Shaping a minibinder against a bacterial MogA/MoaB protein

A protein surface that mixes nonpolar side chains, exposed backbone and charged groups poses an awkward chemical problem. A binder has to cover the nonpolar parts while giving each polar group it buries a substitute for the water it displaces. The target here, a bacterial molybdenum cofactor biosynthesis protein of the MogA/MoaB family, presented such a surface.

Target sequence: MNEPITFAIITCSDTRSMKEDTAGAALEQLIADNGWICLDHVVVRDERPLIGDAIVRACDELNADIVLTCGGSGLSLRDVTPDATQDVCDRNVPGIAEAMRAHSLAITPYAMLSRALCMQRGRHIVINLPGSEKAARENWDGVVAALPHAVKMMGGGGH

Starting minibinder, 90 residues: MSEEEKERIKEAQETLKEAREKIRKILEKELKKAKSEEEKEKLLRKGGSVKIKYLAKMAAAATNPNLSEEERKRIRKQLFEELEEELKKQ

Structure prediction before any mutation:
Amino acid sequence: MNEPITFAIITCSDTRSMKEDTAGAALEQLIADNGWICLDHVVVRDERPLIGDAIVRACDELNADIVLTCGGSGLSLRDVTPDATQDVCDRNVPGIAEAMRAHSLAITPYAMLSRALCMQRGRHIVINLPGSEKAARENWDGVVAALPHAVKMMGGGGH
Amino acid sequence: MSEEEKERIKEAQETLKEAREKIRKILEKELKKAKSEEEKEKLLRKGGSVKIKYLAKMAAAATNPNLSEEERKRIRKQLFEELEEELKKQ
């Protein structure tokens, strides 16, 4: 009997409310479609300490297996989500970020402009996704198949 | 996945959505009562902490394979009552 993978979604936006967060809503549905559980979905402003605090709470208090951020991974000076992720995470997982970019590059050359990361905090995985619904779905498609194995590996398994 | 496991996961997903919506509604009401920006900030901090605490407890109960359906219903009811009381306290 396997426990379902648990997620938290953190949308990083200065402008969108929860109602306007179509990318976060789409991710909730994608999680549900896979038989996984979204524990919480929040919207925080594009402030580096606020994003970092939300990631820490999702990992350490909520105990989500995987934390997805939406937004703040581009080139704007207000786009600080990868920086906040580095502030609070321990180990880079470059292969997941590379897979997302490779998948997205087949769709648009502008995927090369993403600053998105995937990092570990203890036994939790944090993945930066873009803020638009279309891009969030595309990036999810690039990595979703690896997530069950990644969570299992962090638990000491791997088979 | 067994049909029973599928139903428990669906139940967990529905419970968590219900809990998030209930928290949002209670906080909206309490924020309308707030008389200063300082009171609003305190309510939002408290609301965030209470939300995390109870969502984690609800997920643990909903996904616990050792609990019967009746035990899950009882725990869920208790957690919703405690959650509401904590959000309205003070």

In the starting model, two binder helices met the target. On helix 1, Ile9 rested against target Pro4 and Gly35, Leu16 lay on target Leu39, and Arg20 reached target Glu28 and the stretch from Cys38 to Asp40. On helix 2, Lys51 and Leu55 met target Asp40, Ile52 lay against target Arg57, Glu61 and Leu62, and Thr63 touched target Pro4.

Each round introduced one or two mutations into the template, meaning the best design up to that point, and was judged against it. All structures and outcomes described here were predicted by computation, and none was checked by experiment.

1. Thr63Ile, on helix 2, left predicted binding about the same. Isoleucine kept the branched shape of threonine while giving up its hydroxyl, and it touched target Pro4 just as threonine had. Elsewhere, binder Lys51 lost its packing against target Asp40. The extra hydrocarbon had found no new partner, and the mutation was set aside.

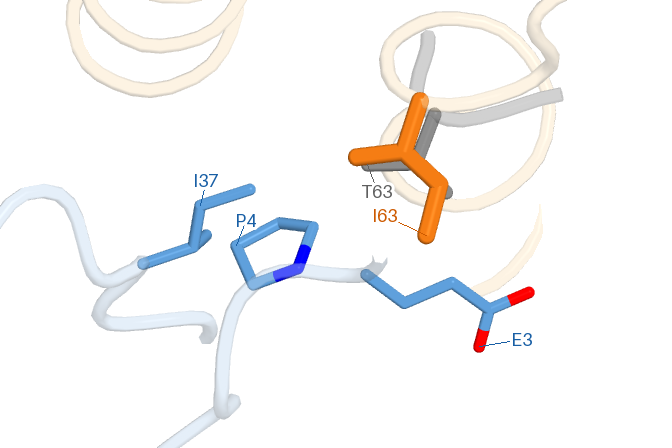
Binder Thr63Ile beside target Glu3, Pro4 and Ile37, with the old side chain in gray, the new one in orange and the target residues in blue. Only one of the repeated predictions is pictured each time, with dashes for its possible hydrogen bonds; the text goes by what most predictions agree on, which may be fewer bonds.

2. Ile9Gln, on helix 1, made predicted binding far weaker. Isoleucine had fitted against Pro4 and Gly35 in the target's loops, whereas the glutamine variant could not be placed on the target with confidence. A flexible amide was probably a poor substitute for a compact hydrocarbon beside a proline ring. The template kept Ile9.

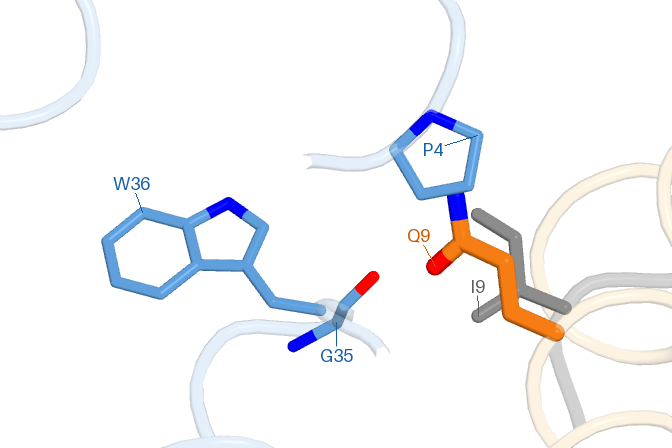
Binder Ile9Gln with target Pro4, Gly35 and Trp36.

3. Ile9Glu underperformed by a wide margin in silico. Again no reliable binding arrangement emerged, so the contacts of the new residue were unknown. Occupying the place of isoleucine against target Pro4 and Gly35 would presumably have stripped water from a carboxylate without supplying a counter-charge. The template was unchanged.

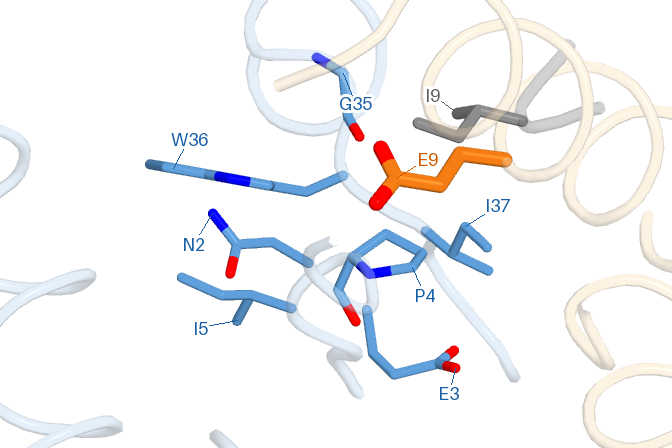
Binder Ile9Glu, overlaid on the template's pose, among target residues including Glu3, Pro4, Gly35 and Ile37.

4. With Gln13Thr + Leu55Lys, the modelled interface deteriorated sharply. Gln13 on helix 1 had only grazed target Ala32, Trp36 and Ile37, while Leu55 on helix 2 had lain against target Asp40. The double mutant had no dependable placement, although a lysine near an aspartate might have looked attractive on paper. The shorter reach of threonine, the loss of leucine packing, or both could have been responsible, and neither mutation was kept.

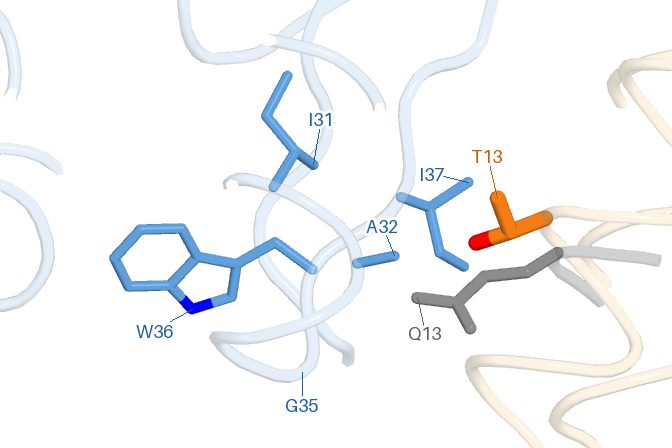
Binder Gln13Thr with target Ile31, Ala32, Gly35, Trp36 and Ile37.

5. Leu16Trp + Ala56Glu gave much weaker predicted binding. Leu16 on helix 1 had made a nonpolar contact with target Leu39, and Ala56 on helix 2 had lacked a consistent partner. The variant's position on the target was uncertain. The bulky indole may have crowded Leu39, or the added carboxylate may have been repelled by the site's acidic residues, but the pair could not distinguish these explanations. Both mutations were dropped.

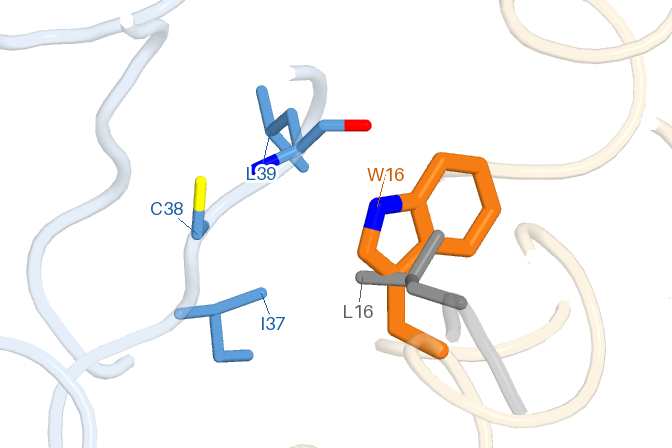
Binder Leu16Trp beside target Ile37, Cys38 and Leu39.

6. Ile9Phe underperformed the template in silico. The ring retained contact with target Pro4 but exchanged Gly35 for Ile37. This setback was smaller than those with glutamine and glutamate, suggesting that the position needed nonpolar character and also preferred a branched aliphatic shape to a larger, flat ring. Isoleucine stayed.

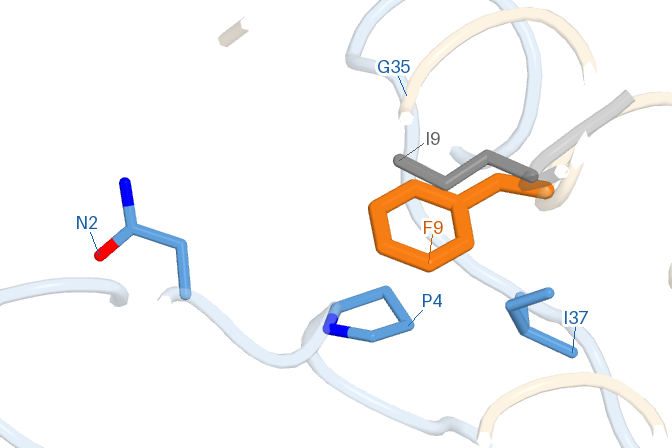
Binder Ile9Phe with target Asn2, Pro4, Gly35 and Ile37.

7. Ala59Ile, on helix 2, weakened predicted binding. Alanine had scarcely reached target Leu39, and isoleucine packed against both Ile37 and Leu39. Along the same helix, however, Ile52 lost target Arg57, Leu55 lost target Asp40, and Thr63 lost target Pro4. Bulk close to the backbone may have nudged the helix away, buying local contact at the expense of its neighbours. The mutation was not retained.

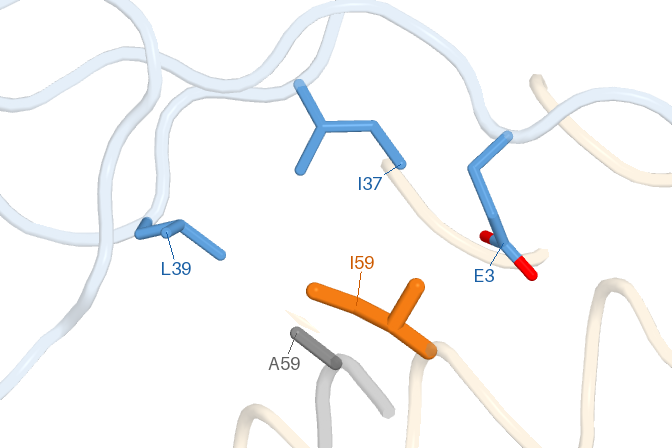
Binder Ala59Ile with target Glu3, Ile37 and Leu39.

8. After Leu55His, the modelled interface deteriorated. Leucine's packing against target Asp40 gave way to a hydrogen bond from histidine to the backbone of target Leu39. An interfacial hydrogen bond generally replaces bonds to water, so its net value can be small, and here it apparently did not repay the lost packing. The starting design remained the template.

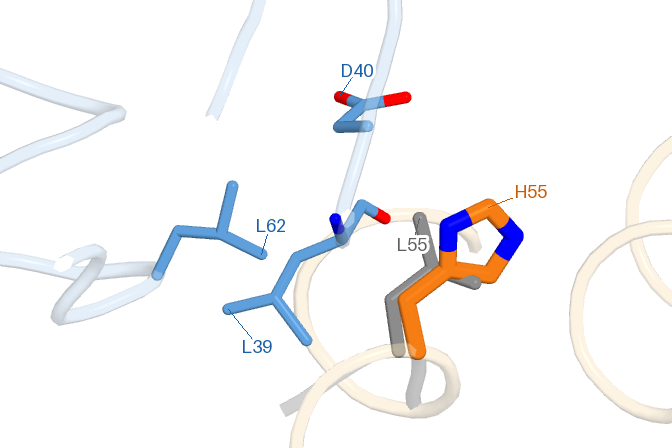
Binder Leu55His near target Leu39, Asp40 and Leu62.

9. Gly48Glu, on helix 2, outperformed the template in silico. Glycine had made no lasting contact, whereas glutamate lay against target Arg57 and formed a salt bridge with it, despite also approaching the like charge of target Asp40. Binder Gln13 gained packing against target Ile37, and binder Ile52 lost target Leu62. The ion pair probably outweighed the repulsion, and replacing a flexible glycine may also have steadied the helix. This variant became the template.

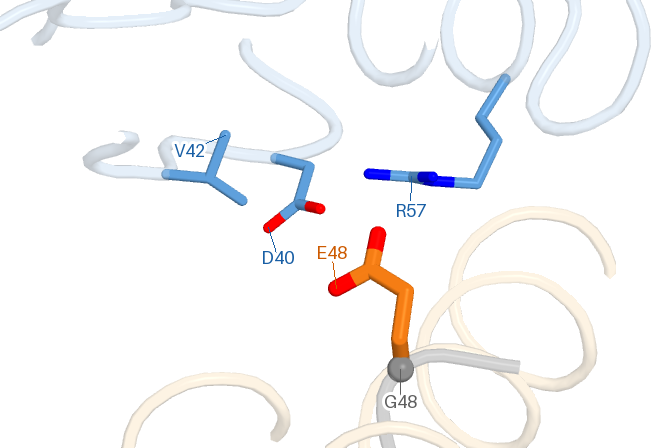
Binder Gly48Glu with target Asp40, Val42 and Arg57.

10. Glu38Lys, on helix 2, made no appreciable difference to predicted binding. Neither side chain engaged the target consistently, although binder Pro65 picked up a contact with target Met1. The charge reversal seemed too remote from the interface to matter and was not carried forward.

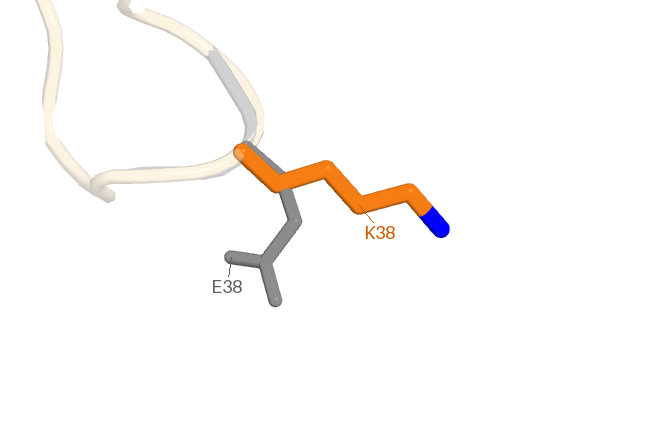
Binder Glu38Lys, with the template overlaid on the variant's pose and no target residue near enough to draw.

11. Arg20Met, on helix 1, caused the modelled interface to deteriorate severely. In the template, arginine had formed a salt bridge with target Glu28, donated a hydrogen bond to the backbone of Cys38 and lain against Asp40. With methionine, no trustworthy complex was predicted. A thioether offers neither a positive charge nor a hydrogen bond donor, which likely explained the loss. Arg20 was kept.

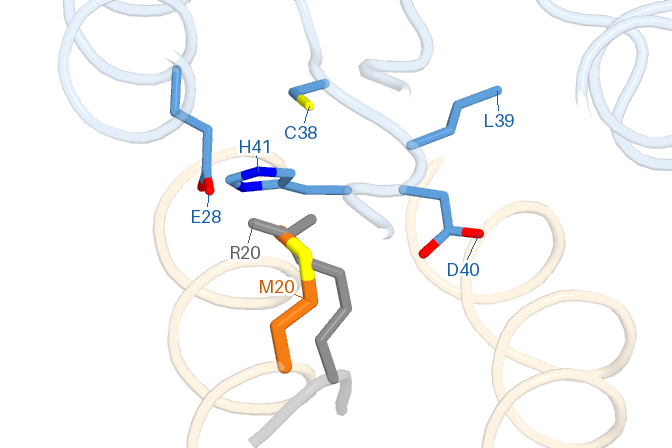
Binder Arg20Met with target Glu28, Cys38, Leu39, Asp40 and His41.

12. Ala12Ile, on helix 1, performed on a par with the template in silico. A glancing contact with target Ile37 became proper packing, and binder Ile52 regained target Leu62, but binder Gln13 lost its own hold on Ile37. One side chain appeared simply to have taken over from its neighbour, and the template kept alanine.

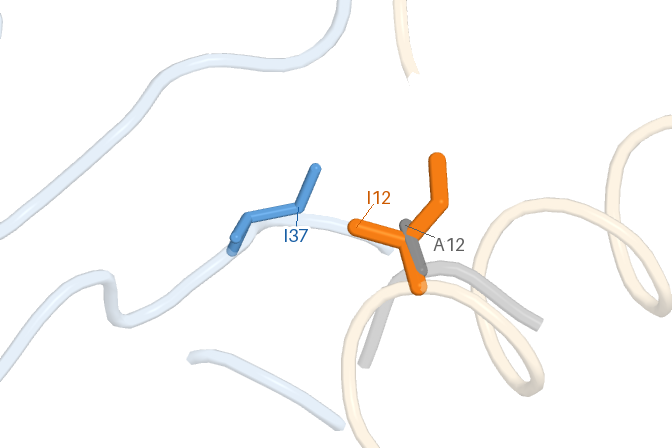
Binder Ala12Ile beside target Ile37.

13. With Ala59Tyr, predicted binding was stronger. Where alanine had only brushed target Leu39, tyrosine spread across Thr6, Ile37 and Leu39. Binder Gln13 meanwhile traded packing against target Ile37 for a hydrogen bond to the backbone of target Ala32. Tyrosine carries its bulk farther from the backbone than isoleucine does, and so may have covered this patch without unseating helix 2, although round 7 had used a different template. Tyr59 was carried forward with Glu48.

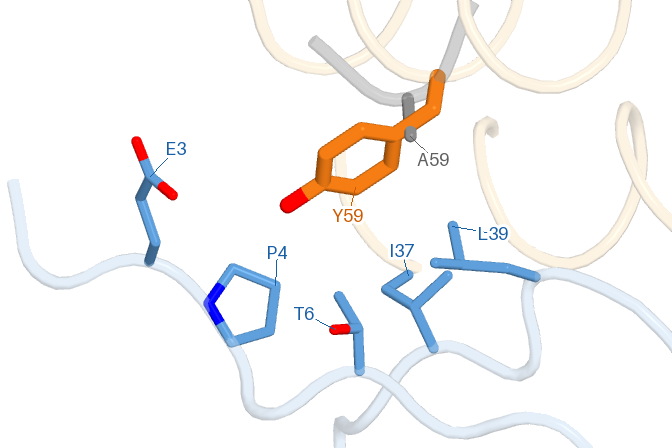
Binder Ala59Tyr with target Glu3, Pro4, Thr6, Ile37 and Leu39.

14. Arg24Met, on helix 1, left predicted binding essentially unchanged. Arginine had skimmed target Met18, and methionine settled against it. The pairing was chemically reasonable, but it lay outside the main site and was perhaps too exposed to add much. The template stood.

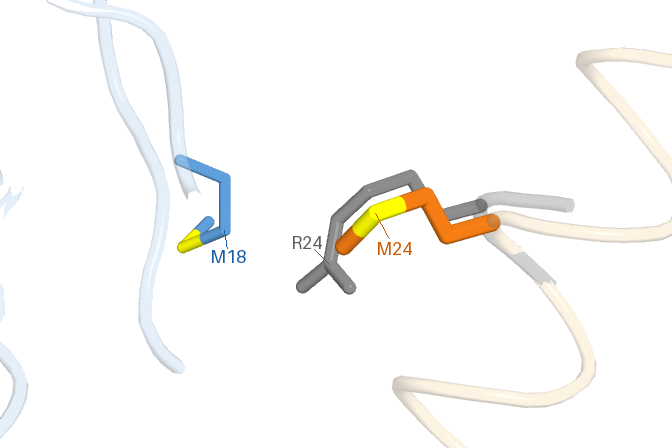
Binder Arg24Met beside target Met18.

15. Gln13Phe + Glu48Ala underperformed heavily in silico. Gln13 had packed against target Ala32 and hydrogen-bonded to the backbone of Ala32 and Trp36, while Glu48 had paired with target Arg57. The variant bound in a different arrangement, with Phe13 on target Glu28 and Ala48 on target Leu62. Polar interactions that plausibly held each helix in register had vanished together, so neither mutation could be blamed alone. Both were discarded.

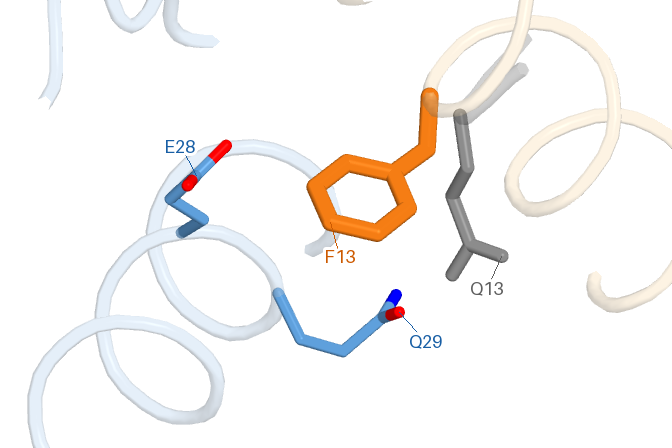
Binder Gln13Phe near target Glu28 and Gln29, with the template overlaid on the variant's pose.

16. Ala56Lys + Thr63Ile, both on helix 2, improved the modelled interface. Ala56 had lacked a regular partner, but lysine lay against target Leu62 and hydrogen-bonded to the backbone of Glu61, roles suited to a hydrocarbon stem tipped with an amine. Thr63 had just reached target Met1, whereas isoleucine packed against Met1 and Glu3. Thr63Ile alone had been neutral in round 1, but on another template and with other contacts, so the gain could not be assigned to either mutation. Both entered the template.

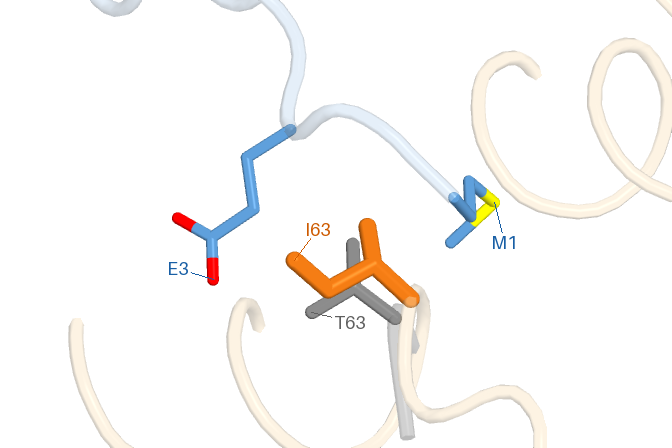
Binder Thr63Ile with target Met1 and Glu3.

17. For Arg8Met + Gln13His, both on helix 1, predicted binding was far weaker. Arg8 had made marginal contact with target Met1, and Met8 found no stable partner. His13 packed against target Glu28, Gln29 and Ala32 but lacked glutamine's hydrogen bonds to the backbone of Ala32 and Trp36. The binder shifted: its Arg20 gained packing against target Cys38 and Leu39 and its Arg45 against Glu61, while its Glu5 left target Met1 and its Ile9 left Pro4 and Gly35. Losing the backbone bonds and the seat of Ile9 offered a likely explanation, though neither mutation was tested alone. The pair was rejected.

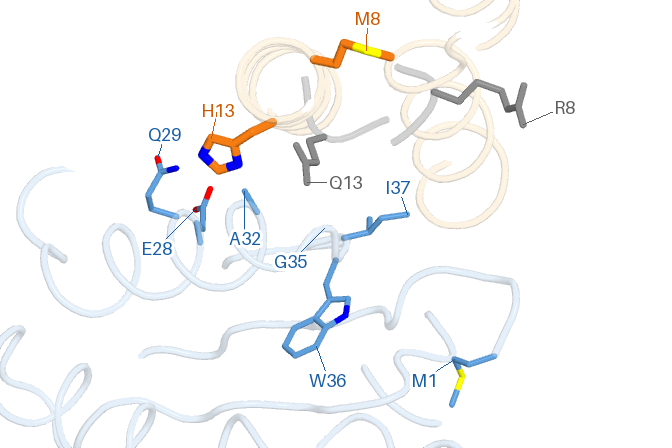
Binder Arg8Met + Gln13His among target residues including Met1, Glu28, Gln29, Ala32 and Trp36.

18. Arg8Gln roughly matched the template in silico. Glutamine, like arginine, made only fleeting contact with target Met1, and it was not adopted. This tolerance hinted that position 13 had been the sensitive one in round 17, although glutamine at position 8 was no direct test of methionine.

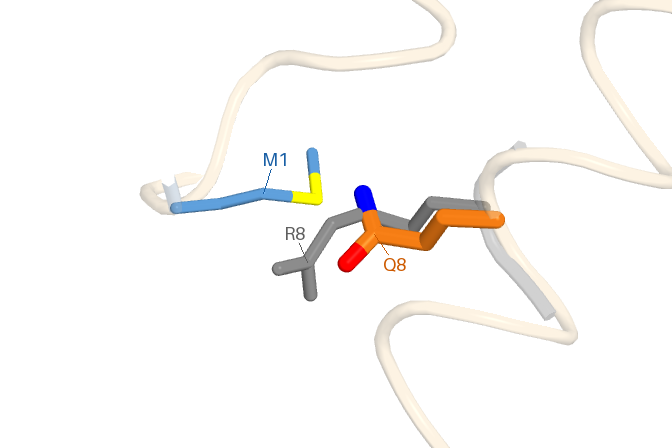
Binder Arg8Gln beside target Met1.

The best design was the template established in round 16, carrying Gly48Glu + Ala56Lys + Ala59Tyr + Thr63Ile. It far outperformed the starting design in silico, and its interface was predicted with confidence.

Final sequence: MSEEEKERIKEAQETLKEAREKIRKILEKELKKAKSEEEKEKLLRKGESVKIKYLKKMYAAAINPNLSEEERKRIRKQLFEELEEELKKQ

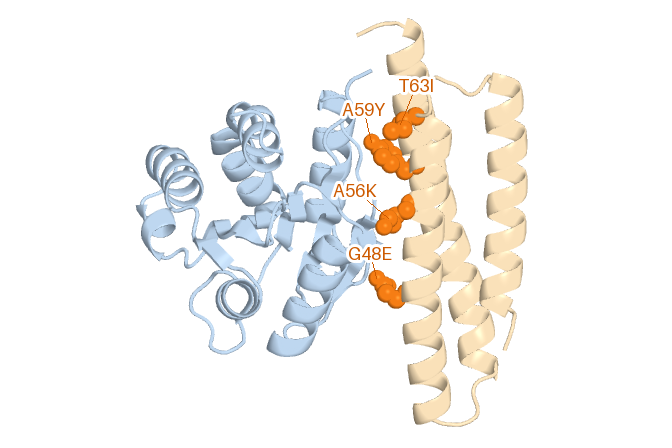
The whole final complex, with the target in pale blue, the binder in pale orange and the side chains that differ from the start as orange spheres.

On helix 1, the predictions favored keeping the original mixture of nonpolar and polar contacts. Position 9 was best served by a branched aliphatic residue against target Pro4 and Gly35, and position 20 by an arginine bridging target Glu28 and the backbone of Cys38 and Leu39. Gln13, bonded to the backbone of target Ala32 and Trp36, and Leu16, against target Leu39, also appeared worth preserving, although both were changed only in pairs.

On helix 2, the predictions favored a carboxylate at position 48 for target Arg57 and a tyrosine ring at position 59, which in the final model covered target Pro4, Thr6, Ile37 and Leu39. Lys56, reaching target Glu61 and Leu62, and Ile63, on the target's amino terminus, were favored jointly. These additions surrounded the retained contacts of Lys51 and Leu55 with target Asp40, and of Ile52 with target Glu61 and Leu62.

The models disfavored glutamine, glutamate or phenylalanine at binder position 9, methionine at 20, histidine at 55 and isoleucine at 59, and single changes at 8, 12, 24 and 38 brought no clear gain. Overall, the predictions favored giving small residues on helix 2 the reach and chemistry to meet nearby target groups while leaving the established anchors in place.